Client: The target is a phage protein, possibly just one domain of it: MAKRKYKSDKFQVRRINREWWVLEKDLESNCYLKHEQVATKTLANNYADDYIEQYYMNLYIQEQLKKPETV

The starting nanobody, numbered sequentially along its chain, is: QVQLVESGGGLVQAGGSLRLSCAVSGRTSSIAIMGWFRQAPGKEREFVAGIVWGSGTTYVADSAKGRFTISRDNAKNSVYLQMDSLKPEDTALYYCAALVRRSDSYYSYDDTDDYWGQGTQVTVSS

Folding the sequences together gives this model.
């Protein structure tokens, strides 16, 4: 009974045609698109957490580089 | 309330090594990301290395790959930057940064605060 480590709507796990999929939210359409087929629900949840980590690390870096110089 | 305390900076010869440390104190139960940034005089601030706290996944800037290693100590809420094969162009003020979740839950990345240390100077002479 694996559960997601991170809350985010950026990546979701869904069963489609009896297969487990990681879905990524498309920024233009705001719909979830198939990203990766995974063998089990547990693996799908782990992959989704990994994609969320990567997404937020990239956002964090970009946001910190935009800030004005601090004291 | 969170404080970051950097240490380990100093003067070193080109080709030498330094190890920077950053300890997080205060309310630290929900660290999400920690990392190192640097800024040299007259230059834009740049990302050096980062680590996702929960997974330990690391990210290192292209300019530092193969030379710098980021690691963590979960028990001490600390992160380290091992800098090897130092070059004069690595001279900069190095800042530790942390992204901390406002809740104690690992499930919420969207509700976070960021914190910065005051920086530690690294000077590499030729």
């Amino acid at each position: 009974m694996a559960k997601r480590k991170y809350k985010s709507d950026k990546f979701q796990v869904r069963r489609i045609n009896r297969e487990w999929w990681v879905l990524e939210k498309d920024l233009e359409s705001n719909c979830y698109l198939k990203h990766e087929q995974v063998a089990t629900k547990t693996l799908a949840n782990n992959y989704a957490d990994d994609y969320i980590e990567q997404y937020y690390m990239n956002l964090y870096i970009q946001e910190q580089l935009k800030k004005p110089e601090t004291v | 309330q969170v404080q970051l305390v950097e240490s380990g900076g100093g003067l070193v010869q080109a080709g030498g090594s330094l190890r920077l440390s950053c300890a997080v104190s205060g309310r630290t139960s929900s660290i999400a990301i920690m990392g190192w940034f640097r800024q040299a005089p007259g230059k834009e601030r740049e990302f050096v290395a980062g680590i996702v706290w929960g997974s330990g996944t690391t990210y290192v800037a292209d300019s530092a790959k193969g030379r710098f290693t980021i690691s963590r100590d979960n028990a001490k809420n600390s992160v380290y930057l091992q800098m090897d094969s130092l070059k004069p162009e690595d001279t900069a003020l190095y800042y530790c940064a942390a992204l901390v979740r406002r809740s104690d839950s690992y499930y919420s990345y969207d509700d976070t605060d960021d914190y910065w240390g005051q920086g530690t100077q690294v000077t590499v002479s030729s």

Consultant: Every structure and binding outcome here is computed rather than measured.

Client: What does A97V/Y107R, in the nanobody's CDR3, do in the first round?

Consultant: Predicted affinity falls. Neither the starting design nor this variant settles into a reliable pose, so contacts cannot explain the drop. The start remains the incumbent.

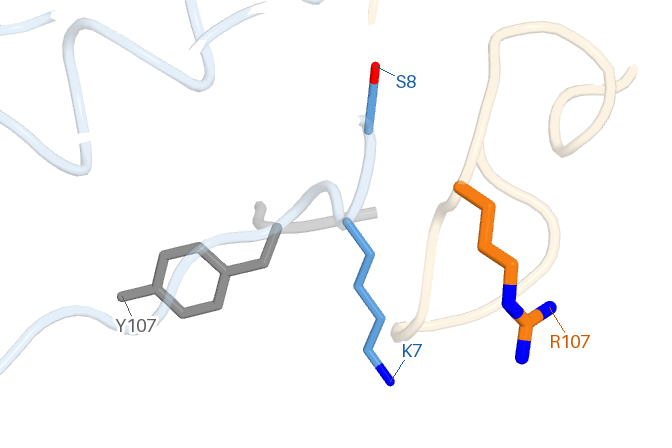
Y107R near target Lys7 and Ser8, with the old side chain gray, the new one orange and target residues blue. Throughout, dashed lines are the polar contacts of just the one model drawn; the text follows the consensus of the predictions, so the two can differ.

Client: And Y59F/Y109W, in CDR2 and CDR3?

Consultant: Predicted binding is stronger, and both mutations are kept. A credible pose appears, with Phe59 against target Gln54 and Met57, and Trp109 against target Tyr6 and Tyr56. Dropping a hydroxyl may suit the greasy methionine, while tryptophan offers the tyrosines a broader ring, but the two effects cannot be separated.

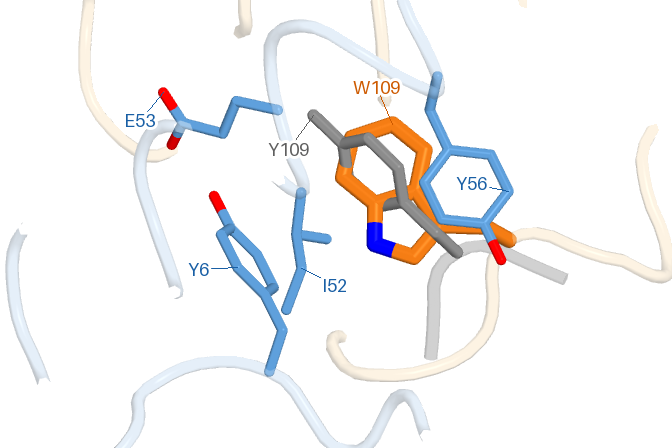
Y109W with target Tyr6, Ile52, Glu53 and Tyr56.

Client: How does F59I/A97M/W109Q compare with that?

Consultant: The calculation strongly disfavors it. The rings at binder positions 59 and 109 are gone, methionine replaces a CDR3 alanine that only grazed target Tyr60, and no dependable pose remains. Lost aromatic packing is a plausible cause, though crowding by Met97 could contribute.

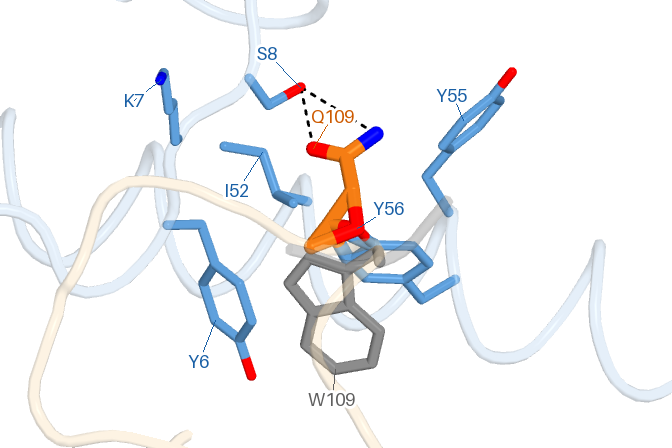
W109Q with target Tyr6, Lys7 and Tyr56.

Client: What about S55I/L99I/D114N?

Consultant: Predicted affinity falls sharply. In the incumbent, CDR2's Ser55 hydrogen-bonds to target Glu53, while CDR3's Leu99 and Asp114 rest against target Tyr60 and Gln64, respectively. Isoleucine cannot make the serine's bond, but the variant's pose is too uncertain to assign blame.

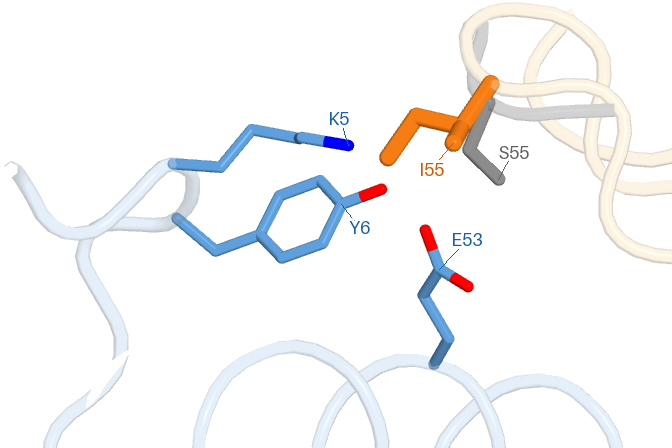
S55I with target Lys5, Tyr6 and Glu53.

Client: And D114N by itself?

Consultant: Predicted binding is much weaker, so this mutation alone can undo the pose in the present background. Asparagine keeps the shape of the aspartate beside target Gln64 but removes its charge. Attraction to nearby target Lys67 might matter, although the incumbent shows no salt bridge there.

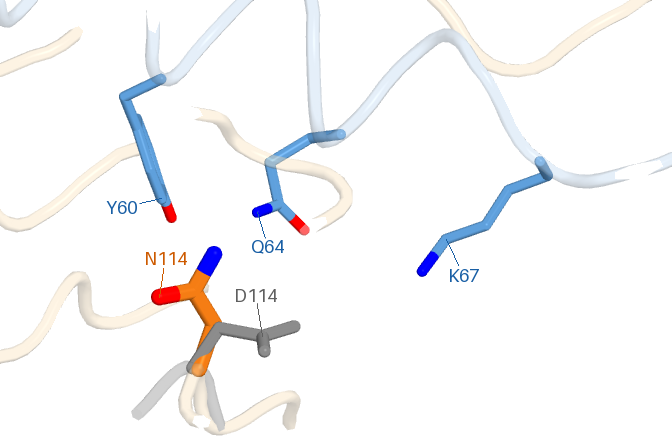
D114N with target Tyr60, Gln64 and Lys67.

Client: What comes of I33V/Y106T?

Consultant: The pair is disfavored by the calculation. Ile33 in CDR1 lies against target Met57 and Tyr60, and Tyr106 in CDR3 meets target Tyr6. Both replacements are smaller, so reduced packing may be why the variant finds no convincing pose.

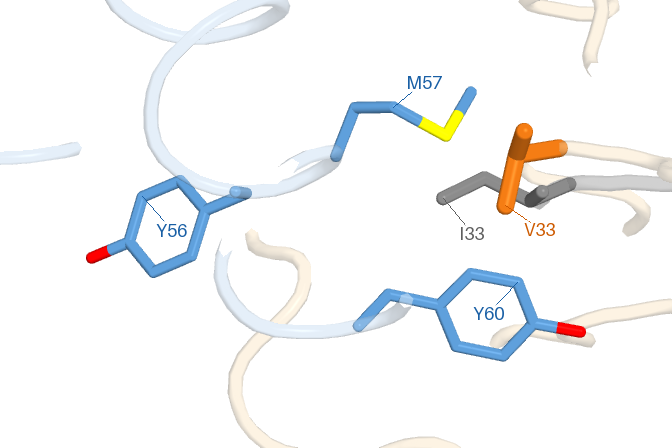
I33V with target Tyr56, Met57 and Tyr60.

Client: How does L99V fare?

Consultant: Predicted affinity drops. Leu99 leans on target Tyr60, and with valine the pose becomes unreliable. A shorter hydrophobic side chain may fit that ring less well in this background.

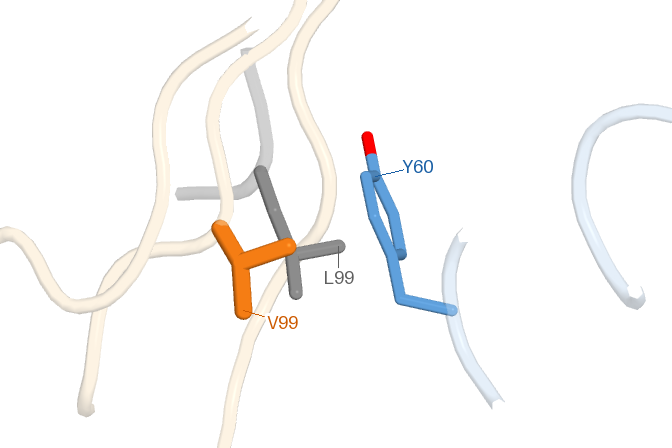
L99V beside target Tyr60.

Client: And next door in CDR3, A98R?

Consultant: It is heavily disfavored by the calculation. Ala98 only brushes target Tyr60, and arginine leaves no trustworthy pose. A long, charged side chain may be hard to accommodate there, or may disturb the loop's base.

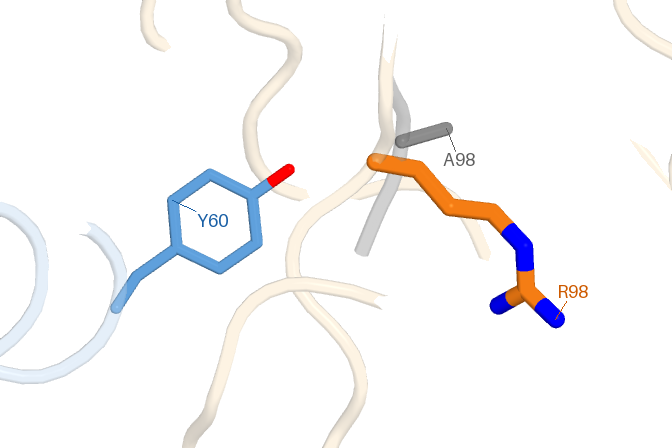
A98R beside target Tyr60.

Client: What happens with V52W in CDR2?

Consultant: Predicted affinity rises, making this the incumbent. Valine contacted target Glu53; tryptophan keeps that contact, hydrogen-bonds to the same residue's backbone and reaches target Tyr6 and Tyr56. Its large ring, with an NH donor, seems to fill space that valine left empty.

Elsewhere, framework Arg45 gains a hydrogen bond to the backbone of target Gln64, and binder Ser55 gains one to target Tyr6. Binder Tyr106 shifts from target Tyr6 to Tyr56.

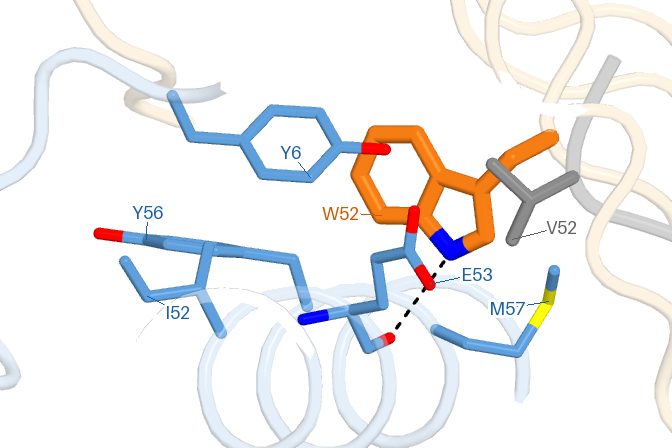
V52W with target Tyr6, Glu53 and Tyr56.

Client: Where does I51L/S55Y/Y107N lead?

Consultant: The calculation favors it, and all three mutations carry forward. Binder Tyr107 hardly reached target Lys7, whereas Asn107 nestles against target Ser8 and Asp9, hydrogen-bonding to the aspartate's side chain and backbone. A compact amide plausibly suits this polar loop.

Binder Tyr55 gives up the serine's hydrogen bonds to lie along target Lys5, and Leu51, like the isoleucine, only skims target Met57. Asn107 has the most suggestive contacts, but its contribution is not isolated.

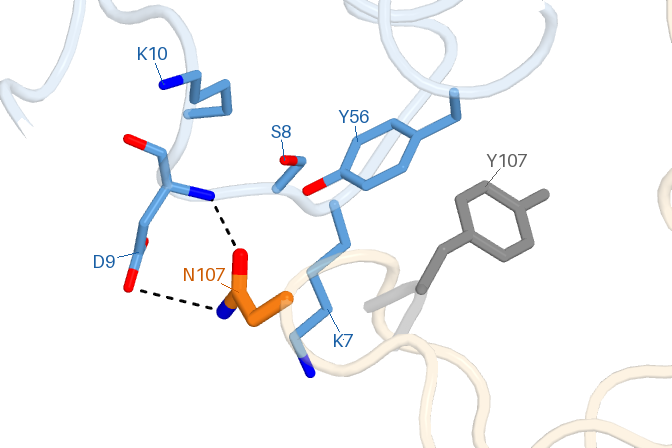
Y107N with target Lys7, Ser8 and Asp9.

Client: Then what of Y55N/A98L/N107T?

Consultant: Predicted binding is far weaker. Thr107 still touches target Ser8 but loses the hydrogen bonds to target Asp9. Binder Asn55 trades packing against target Lys5 for a hydrogen bond to target Glu53, and Leu98 remains marginal at target Tyr60. The new bond apparently cannot offset the losses.

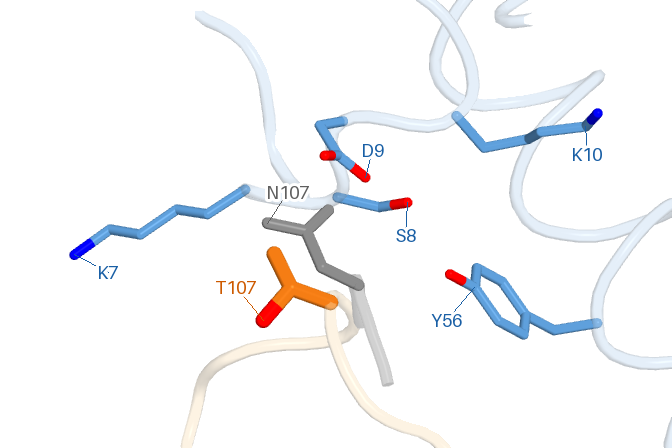
N107T with target Lys7, Ser8 and Asp9.

Client: How about G35P/F59I/Y106L?

Consultant: Predicted affinity falls steeply, with no reliable pose left. Phe59 had covered target Glu53, Gln54 and Met57, while Tyr106 met target Tyr6 and Tyr56 and made backbone hydrogen bonds to target Lys7 and Tyr56. Losing these rings could be costly. So could a rigid proline replacing CDR1's Gly35, at the fringe of target Tyr60.

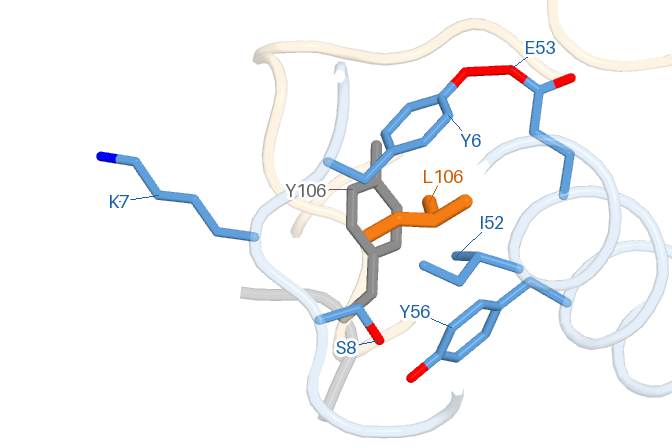
Y106L with target Tyr6, Lys7 and Tyr56.

Client: What does A97T do?

Consultant: Predicted affinity is essentially unchanged, so the incumbent keeps Ala97. Threonine turns a glancing contact with target Tyr60 into a hydrogen bond. That bond may merely repay the cost of taking its hydroxyl out of water.

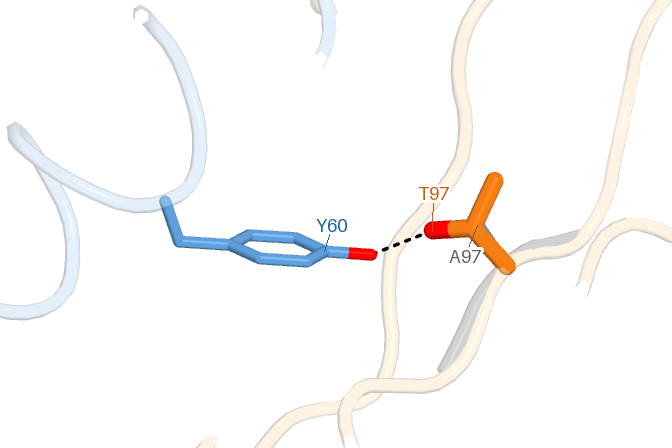
A97T beside target Tyr60.

Client: And I33Y/Y55F?

Consultant: The calculation disfavors this by a wide margin, and the pose becomes uncertain. Tyrosine may be too bulky where Ile33 fitted against target Met57 and Tyr60. Phe55 retains the ring that lay along target Lys5 but lacks the hydroxyl, and its share of the loss is unknown.

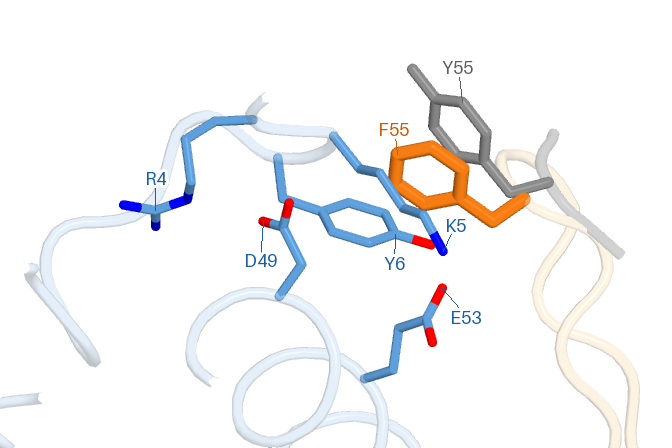
Y55F with target Arg4, Lys5, Tyr6 and Glu53.

Client: What is the result for L99T/D104T/D114N, all in CDR3?

Consultant: Predicted binding is stronger, and this becomes the incumbent. Thr99 maintains leucine's contact with target Tyr60. Thr104 gives up a salt bridge to target Lys7, and Asn114 gives up one to target Lys67, while keeping the hydrogen bond to target Gln64 and fitting against that residue.

Binder Ala32 and Trp52 now reach target Tyr60, and framework Phe37 moves from it to target Ile61. This repacking may outweigh the lost salt bridges, though no single mutation can be credited. D114N was strongly disfavored alone in an earlier background, so its effect appears to depend on context.

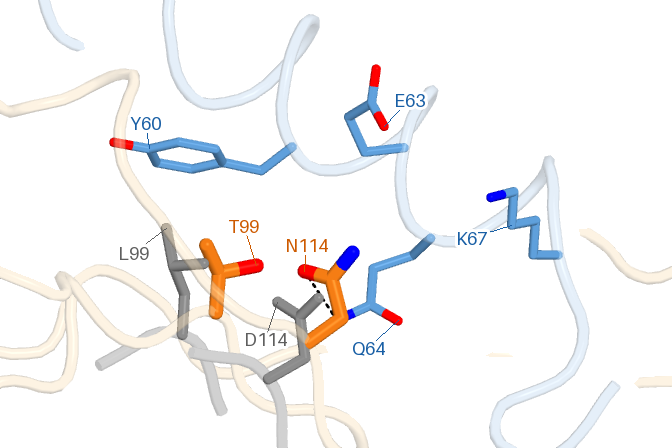
D114N and L99T with target Tyr60, Gln64 and Lys67.

Client: What follows from L51P/Y106F/Y115F?

Consultant: A large fall in predicted affinity, with no dependable pose. Leu51 and CDR3's Tyr115 made only faint contact with target Met57 and Gln64, respectively, whereas Tyr106 lay along target Lys7, Ser8 and Asp9. Its hydroxyl may suit that polar stretch, but proline could equally distort the strand entering CDR2.

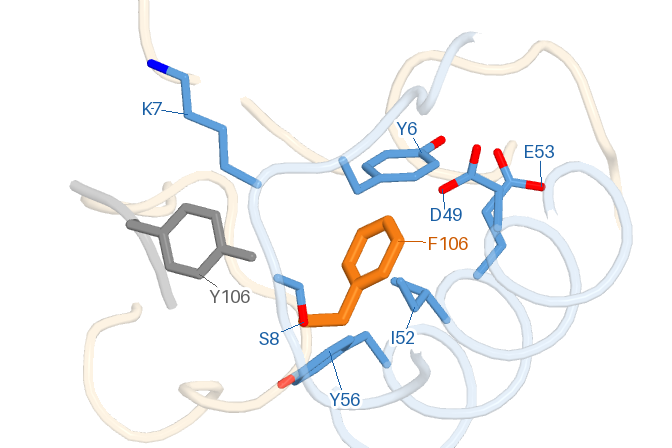
Y106F with target Tyr6, Lys7, Ser8 and Tyr56.

Client: And A32R/T104A/T112L?

Consultant: Predicted binding weakens greatly. CDR1's Ala32 and CDR3's Thr112 both sat against target Tyr60, and Thr104 grazed target Lys7; none of their replacements holds a steady contact. Binder Trp52 also loses target Tyr60, Phe37 swings back to it from Ile61, and Ala98's backbone loses a hydrogen bond to target Gln64. The larger side chains may disrupt the fit around that tyrosine.

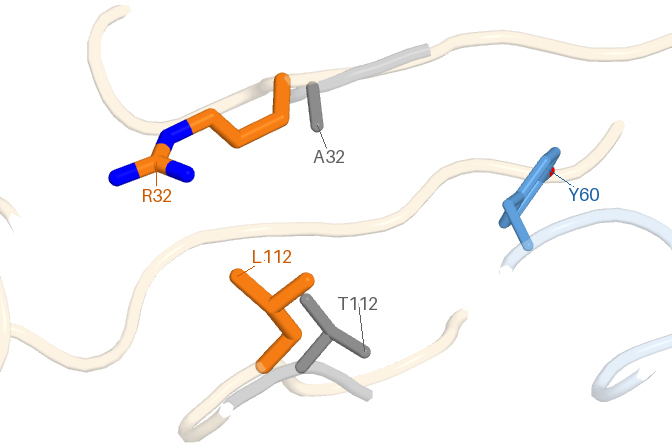
T112L and A32R around target Tyr60.

Client: Which design comes out best overall?

Consultant: The incumbent carrying I51L/V52W/S55Y/Y59F/L99T/D104T/Y107N/Y109W/D114N. Its predicted binding is far stronger than the start's, although confidence in the modelled interface is only moderate.

Its sequence is: QVQLVESGGGLVQAGGSLRLSCAVSGRTSSIAIMGWFRQAPGKEREFVAGLWWGYGTTFVADSAKGRFTISRDNAKNSVYLQMDSLKPEDTALYYCAATVRRSTSYNSWDDTDNYWGQGTQVTVSS

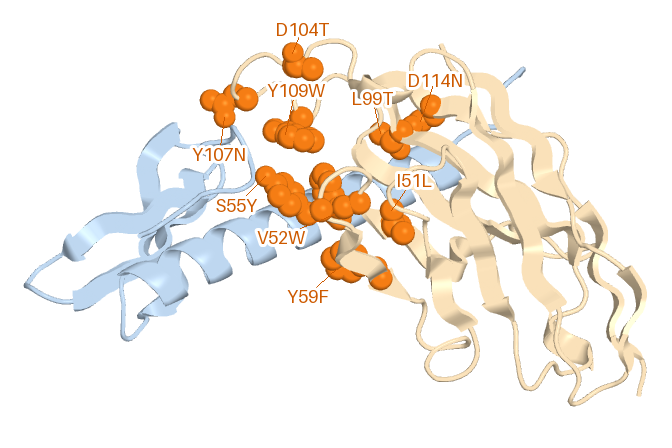
The whole final complex, with the target pale blue, the binder pale orange and side chains that differ from the start as orange spheres.

Client: So what does this target want from a binder?

Consultant: The predictions favor aromatic cover for its helix and the neighboring loop. Binder Trp52 and Trp109 both engage target Tyr6 and Tyr56, Phe59 covers target Glu53, Gln54 and Met57, and Tyr55 meets target Lys5 and Tyr6. Trp52 has the clearest support, since its gain came from a single mutation.

Around target Tyr60, they favor modest side chains: binder Ala32, Ile33, Thr99 and Thr112. The target's loop from Lys7 to Asp9 appears to suit binder Tyr106 and a hydrogen-bonding amide at 107. Farther along the helix, framework Phe37 and Phe47 cover target Ile61, while binder Arg45, Asn114 and the backbone of Ala98 hydrogen-bond to target Gln64.

The calculations argue against arginine at binder position 98. More tentatively, because these mutations came in groups, they discourage removing the rings at 59, 106 or 109, adding bulk at 32, 33 or 112, and placing proline at 35 or 51. An extra hydrogen bond need not raise predicted affinity, and salt bridges can be given up in a design the calculation prefers.